Student: The target is lysozyme: MRQELLDSIKRSEGWRSQMYKDTLGIPTIGYGFAIKDLVLDEDVGEIILKRKIVYLIERIGKTFDWYKDMPFEVQDSIVEVCYQLGIRGFSKFKKTINFLKERDFLSAGDEFLDSKWAKQTPNRANRLADIVRKSEGK

The starting nanobody, numbered sequentially, is: EVKLVESGGGLVQPGGSLRLSCAASGSLSDLLRVGWYRQTPGKQRDLVADINAASIINYGDSVKGRFTISRDNTKNTVYLQMNSLKPEDTAVYYCYGRDFSGKDYWGQGTQVTVSS

Backbone model:
């Protein structure tokens, strides 16, 4: 049986999906990757980000049974808000969520802007509110 | 860059069935959502069915219960099974995709005609 270098290293190092300290106390992850020396190329980072987004969408759909009925641009806006604030953070927007469920996207967008989040990140908040308001009638 | 190519359209009698296929030239895992729209002359394109990257599905009200969307990532193909077809389902059906950067991709369209 031919032994590939990749397979040999994978077997010797083992796989750990979560950070751990090795026998020398060095933070380590994956196939023996010392975190202090780990370089994350952007193409690998994009793969990680896409997987995080898919997992987030799955959680949003399980948390909010109305999410799947929203227009696509509204769905994507909710994902971006949840990525920034977490699902718990987004769930605090009670009035906005009620307007979304009623398909009152003009009010939902306006209510998004009436928040600490909008004051802290005004460019993102205005962009996402505009997207939500433009979904009126959809 | 993703290219979407539809197949499976045609003429069918009321009550009949058709299955549309949409082959993607790139990986379906590069798409945040993929699905089907339809258009009759003089009207806007209407959502028929959509499936996102987390497999959450949405159907247009007029097709719910009669149409089923599915995808096979190993074949880079999205399917639309259309059952209990009605004359009002007559339209050009477009495969549609949106990637994670918000770019839209449209197929060329395939004609579905439901007529006696």
């Amino acid at each position: 049986m031919r032994q590939e270098l990749l397979d040999s290293i994978k077997r010797s190092e083992g796989w750990r999906s979560q950070m751990y300290k090795d026998t020398l106390g060095i933070p380590t992850i994956g196939y023996g990757f010392a975190i202090k020396d780990l370089v994350l190329d952007e193409d690998v980072g994009e793969i990680i980000l896409k997987r995080k987004i898919v997992y987030l969408i799955e959680r949003i759909g399980k948390t909010f049974d109305w999410y799947k009925d929203m227009p696509f641009e509204v769905q994507d806006s909710i994902v971006e808000v949840c990525y920034q604030l977490g699902i718990r953070g987004f769930s605090k927007f009670k009035k906005t969520i009620n307007f979304l469920k009623e398909r009152d996207f003009l009010s939902a967008g306006d209510e998004f802007l009436d928040s600490k989040w909008a004051k802290q990140t005004p460019n993102r908040a205005n962009r996402l509110a505009d997207i939500v308001r433009k979904s009126e009638g959809k | 860059e993703v290219k979407l190519v539809e197949s499976g359209g045609g003429l069918v009698q009321p009550g009949g069935s058709l299955r549309l296929s949409c082959a993607a030239s790139g990986s379906l895992s590069d798409l945040l959502r993929v699905g089907w729209y339809r258009q009759t002359p003089g009207k806007q394109r209407d959502l028929v069915a959509d499936i996102n990257a987390a497999s959450i599905i949405n159907y247009g009200d007029s097709v719910k219960g009669r149409f089923t969307i599915s995808r096979d990532n190993t074949k880079n193909t999205v399917y639309l099974q259309m059952n209990s077809l009605k004359p009002e389902d007559t339209a050009v059906y477009y495969c549609y995709g949106r990637d994670f950067s918000g770019k839209d991709y449209w197929g060329q369209g395939t004609q579905v005609t439901v007529s006696s």

Tutor: Every structure and every effect of a sequence change here is inferred from computer predictions, not measured.

Student: Would the mutant with D30G, N58S and Y96F be preferred over the starting design?

Tutor: No, they are predicted to bind about equally. Binder position 30 loses its salt bridge to target K50, while S58 gains a hydrogen bond to the target's K68 backbone and F96 settles against target F72. These changes may offset one another. The starting design remains the reference, our best so far.

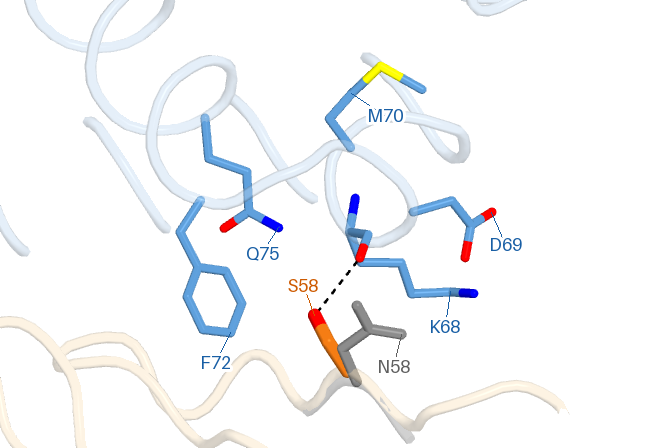
N58S near target K68, D69 and M70, with the old side chain gray, the new one orange and target residues blue. Here and below, any dashes link polar atoms that lie close in one sampled model; only those that persist from model to model count as bonds in the text.

Student: Does A54K weaken or strengthen the predicted grip?

Tutor: It weakens it greatly. The binder's A54, in CDR2, rests against target I57 and E58, and the lysine mutant has no reliable placement. Despite the acidic neighbor, a charge may be hard to accommodate beside hydrophobic I57.

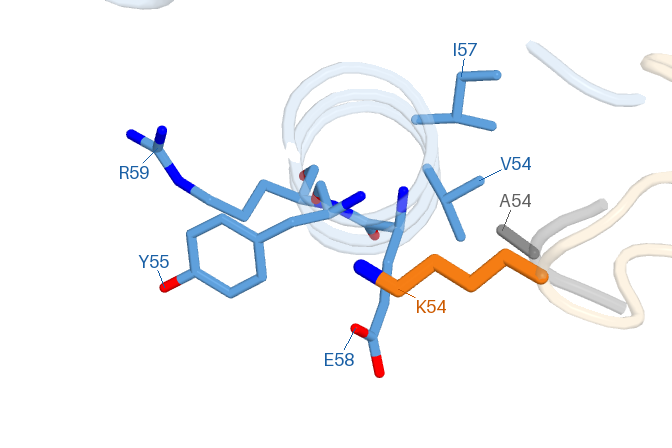
A54K laid onto the reference pose, near target V54, I57 and E58.

Student: Does R98I reduce the predicted affinity?

Tutor: Yes, sharply. R98, in the binder's CDR3, forms a salt bridge with target E73. Isoleucine cannot pair with that acid, which may be why no convincing complex emerges.

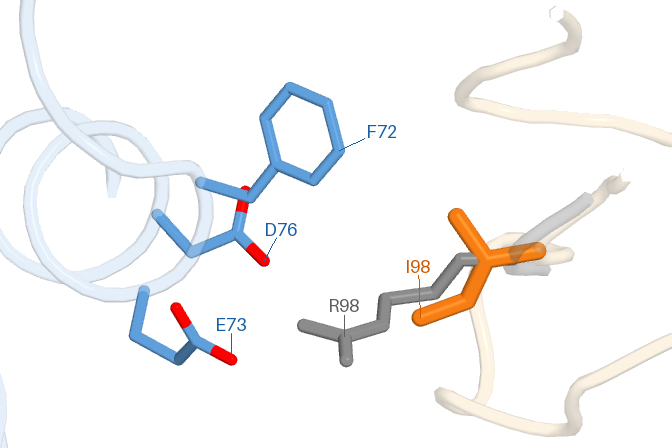
R98I near target F72, E73 and D76.

Student: Is the L32K mutant predicted to be a stronger binder than the reference, or a weaker one?

Tutor: A much weaker one. L32, in CDR1, only grazes target I57 and D76. Lysine gains a salt bridge to D76, but binder I56 loses its packing on target Y67. The new charge pair apparently disturbs the surrounding fit.

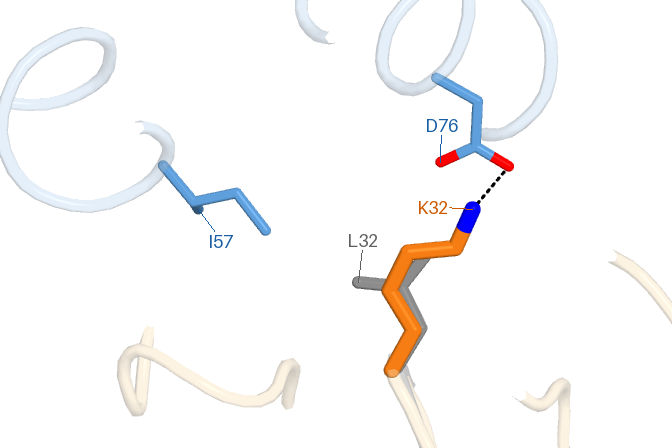
L32K near target I57 and D76.

Student: Describe how the F100V mutant binds compared with the reference.

Tutor: Far more weakly, in the prediction. The CDR3 ring of F100 lies across K50, I53 and V54 on a target helix. With valine the binder's position becomes uncertain, probably because so short a side chain cannot cover that patch.

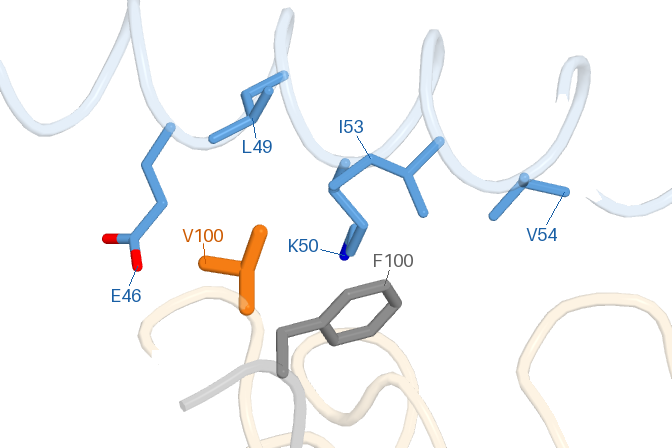
F100V near target K50, I53 and V54.

Student: Does D30Y improve complementarity at the interface?

Tutor: No, predicted binding worsens. The binder's CDR1 aspartate pairs with target K50, which tyrosine merely brushes. Glycine also gave up that salt bridge without a net penalty, though alongside other substitutions, so tyrosine's bulk may be part of the cost.

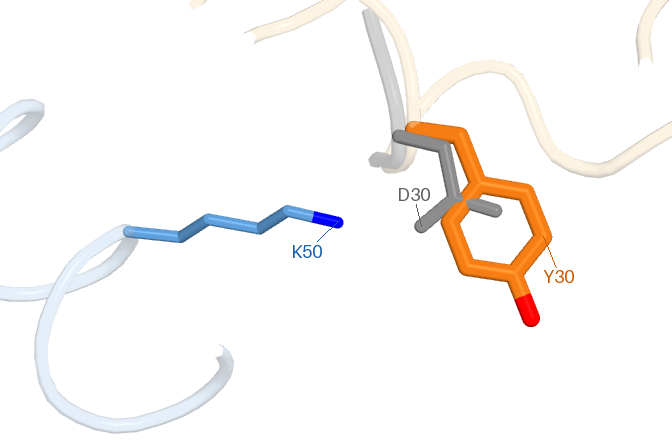
D30Y beside target K50.

Student: Would R33K be preferred over the reference?

Tutor: No, the reference is predicted to bind far better. R33, in CDR1, lies against target F72, hydrogen-bonds to Q75 and forms a salt bridge with D76. Lysine keeps the charge, yet yields no dependable pose. Arginine's flat, branched tip seems necessary to serve these partners together.

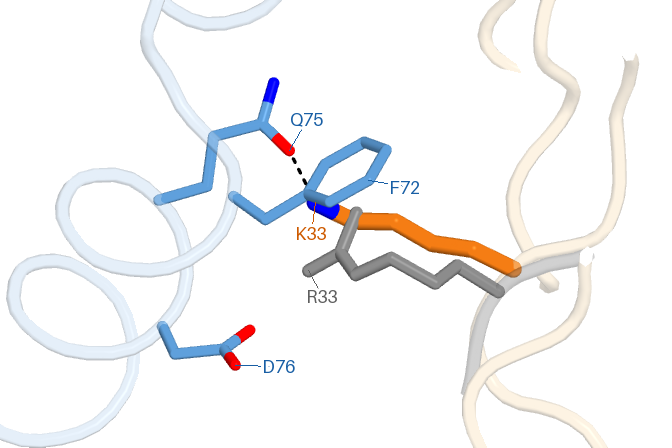
R33K near target F72, Q75 and D76.

Student: Does A54R strengthen or weaken the modelled hold on lysozyme?

Tutor: It weakens it severely. Alanine's fit against target I57 and E58 gives way to an uncertain complex, as with lysine. Together they suggest that a long, positive side chain suits this spot poorly.

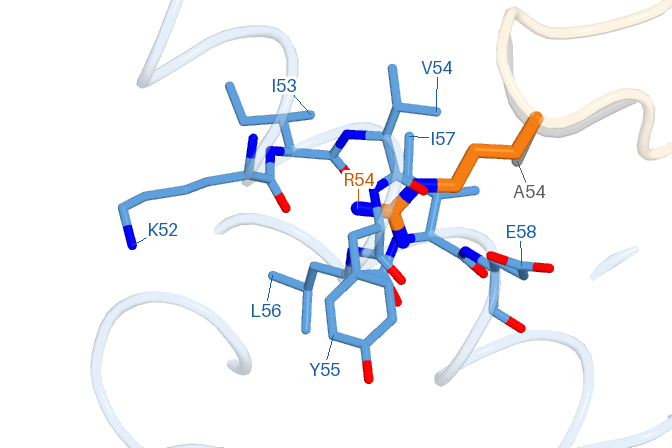
A54R laid onto the reference pose, near target V54, I57 and E58.

Student: Does N52F lower the expected affinity?

Tutor: No, it is predicted to raise it. N52, in CDR2, hardly reaches target I57, whereas phenylalanine nestles against I57, Y67 and Q75, plausibly filling a largely hydrophobic hollow. The loop's contacts also shift: binder A53 and S55 take over from A54 against target I57 and E58, respectively. This mutant becomes the reference.

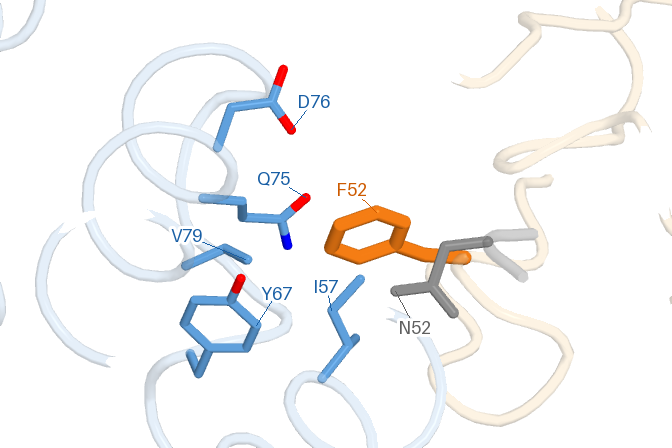
N52F near target I57, Y67, Q75 and V79.

Student: With D50N, I57A and Y96E together, is predicted binding stronger or weaker?

Tutor: Much weaker. Binder D50 and Y96 both lean on target F72 in the current reference, and neither replacement keeps that contact. Binder position 57 loses its light touch on target K68, and N58 loses its hydrogen bond to that residue's backbone. New hydrogen bonds to target E58 do not compensate. Uncovering F72 is a plausible cause, but no single substitution can be blamed.

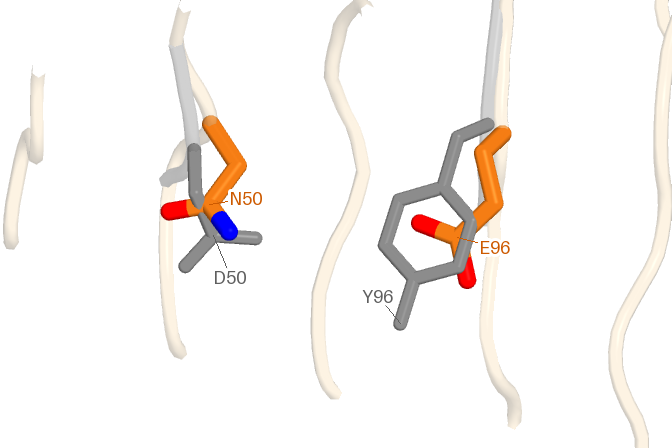
D50N and Y96E, with the old binder laid onto the new pose and no target residue close enough to be drawn.

Student: How does the F52W mutant bind compared with the reference?

Tutor: It is predicted to bind far more weakly. Tryptophan still meets target I57, Y67 and Q75, but binder D50 comes away from target F72, and binder S55 trades packing on target E58 for hydrogen bonds. The larger ring may overfill the hollow, though the contacts do little to explain so large a drop.

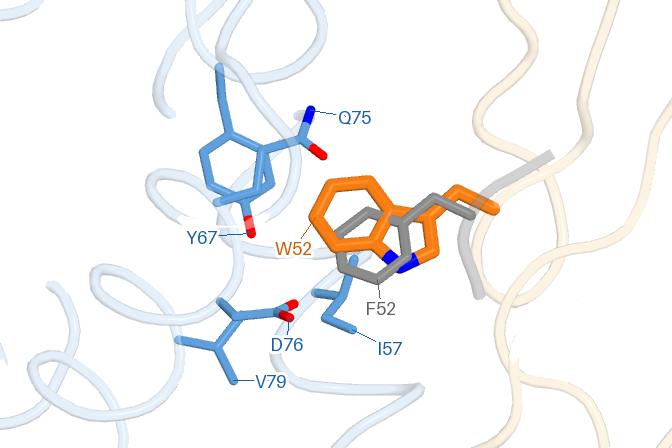
F52W near target I57, Y67, Q75 and V79.

Student: Does A53I improve the fit with the target?

Tutor: No, modelled binding worsens. The binder's A53 sits against target V54 and I57, while isoleucine meets I57 and E58 and the whole binder shifts. Its R33 loses the contacts with target F72, Q75 and D76, bonding to the K68 backbone instead. The added bulk seems to push the binder off its seat.

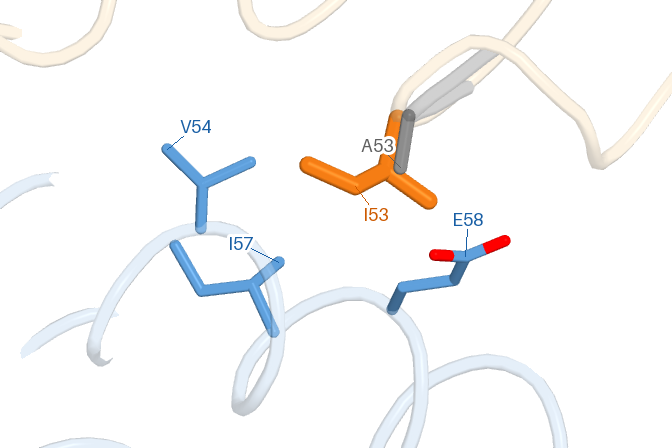
A53I near target V54, I57 and E58, with the old binder laid onto the new pose.

Student: Would I56V be favored over the reference?

Tutor: Yes, it is predicted to bind better. In CDR2, I56 touches target I57, Y67 and K68. Valine keeps the last two, and binder F52 now also reaches target V79. Trimming one carbon may let that ring settle deeper. The new reference carries N52F and I56V.

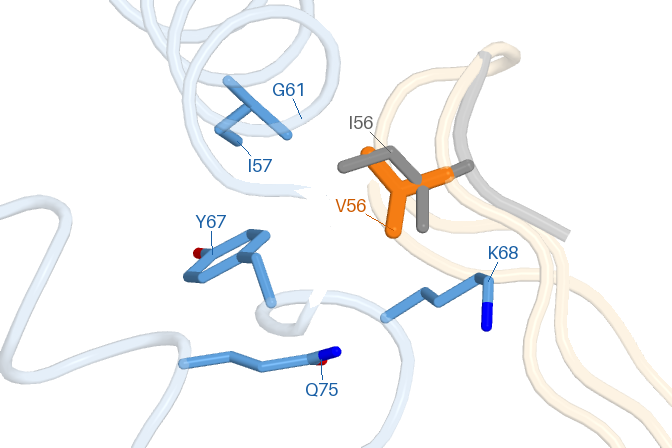
I56V near target I57, Y67 and K68.

Student: Does R33Y loosen or tighten the predicted grip?

Tutor: It loosens it drastically. The binder's arginine contacts with target F72, Q75 and D76 are replaced by no trustworthy arrangement. Tyrosine offers a flat face without the charge, and lysine the charge without the flat face, so this position appears to need both.

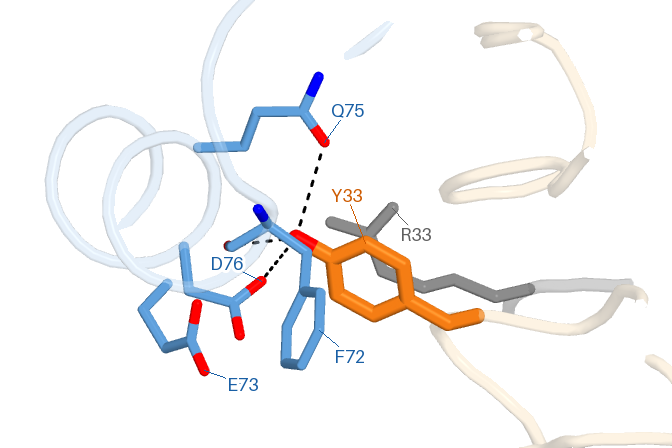
R33Y near target F72, Q75 and D76.

Student: Do A54L, N58K and K103R together reduce the expected affinity?

Tutor: No, they raise it in the prediction. Binder A54 has no lasting contact in the reference, but leucine lies against target V54 and E58 and bonds to E58 through its backbone. Unlike lysine or arginine, it adds bulk without charge. Binder S55 also hydrogen-bonds to target E58, and L32 reaches target I57.

Binder position 58 leaves target K68 to rest on D69 and hydrogen-bond to the M70 backbone, although its lysine approaches the like charge of target R103. The binder's own position 103 stays out of contact with either side chain. All three substitutions are kept, and the credit cannot be divided among them.

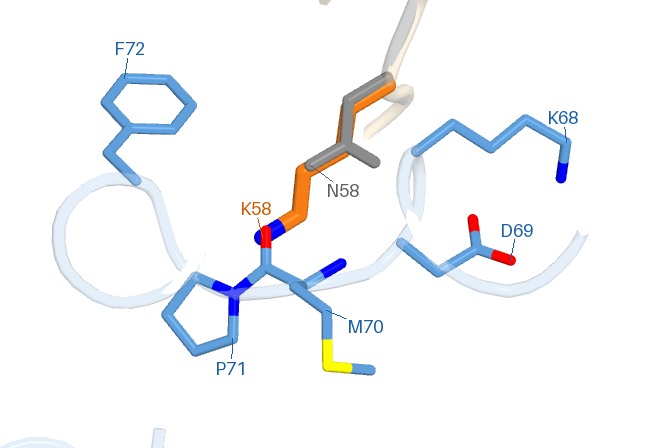
N58K near target K68, D69 and M70.

Student: Which design is best overall?

Tutor: The one carrying N52F, A54L, I56V, N58K and K103R. Its modelled interface is confident, and it is predicted to bind far better than the start: EVKLVESGGGLVQPGGSLRLSCAASGSLSDLLRVGWYRQTPGKQRDLVADIFALSVIKYGDSVKGRFTISRDNTKNTVYLQMNSLKPEDTAVYYCYGRDFSGRDYWGQGTQVTVSS

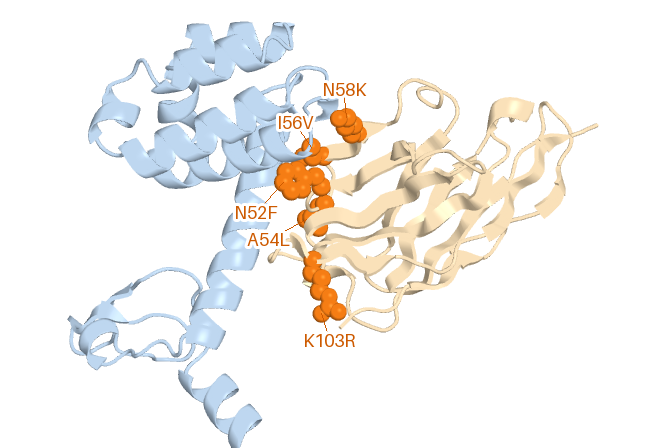
The whole final complex, with the target pale blue, the binder pale orange and side chains that differ from the start as orange spheres.

Student: What does this target want from a binder?

Tutor: The predictions favor closely fitted hydrophobic packing around a precise polar anchor. The anchor is arginine at binder position 33, engaging target F72, Q75 and D76, with binder L47 and D50 also covering F72. Phenylalanine suits binder position 52, against target I57, Y67, Q75 and V79, and position 100, across target K50, I53 and V54.

Beside the ring at 52, they favor small side chains: alanine at 53 and valine at 56. Leucine at 54 and lysine at 58 fit, though they are supported only as part of a combination. Binder R98 is worth keeping, since replacing it is costly in the starting design, although its salt bridge is not among the final contacts.

They argue against positive charge at binder positions 32 and 54, tyrosine at 30, extra bulk at 52 or 53, shrinking F100, and replacing R33, even with lysine.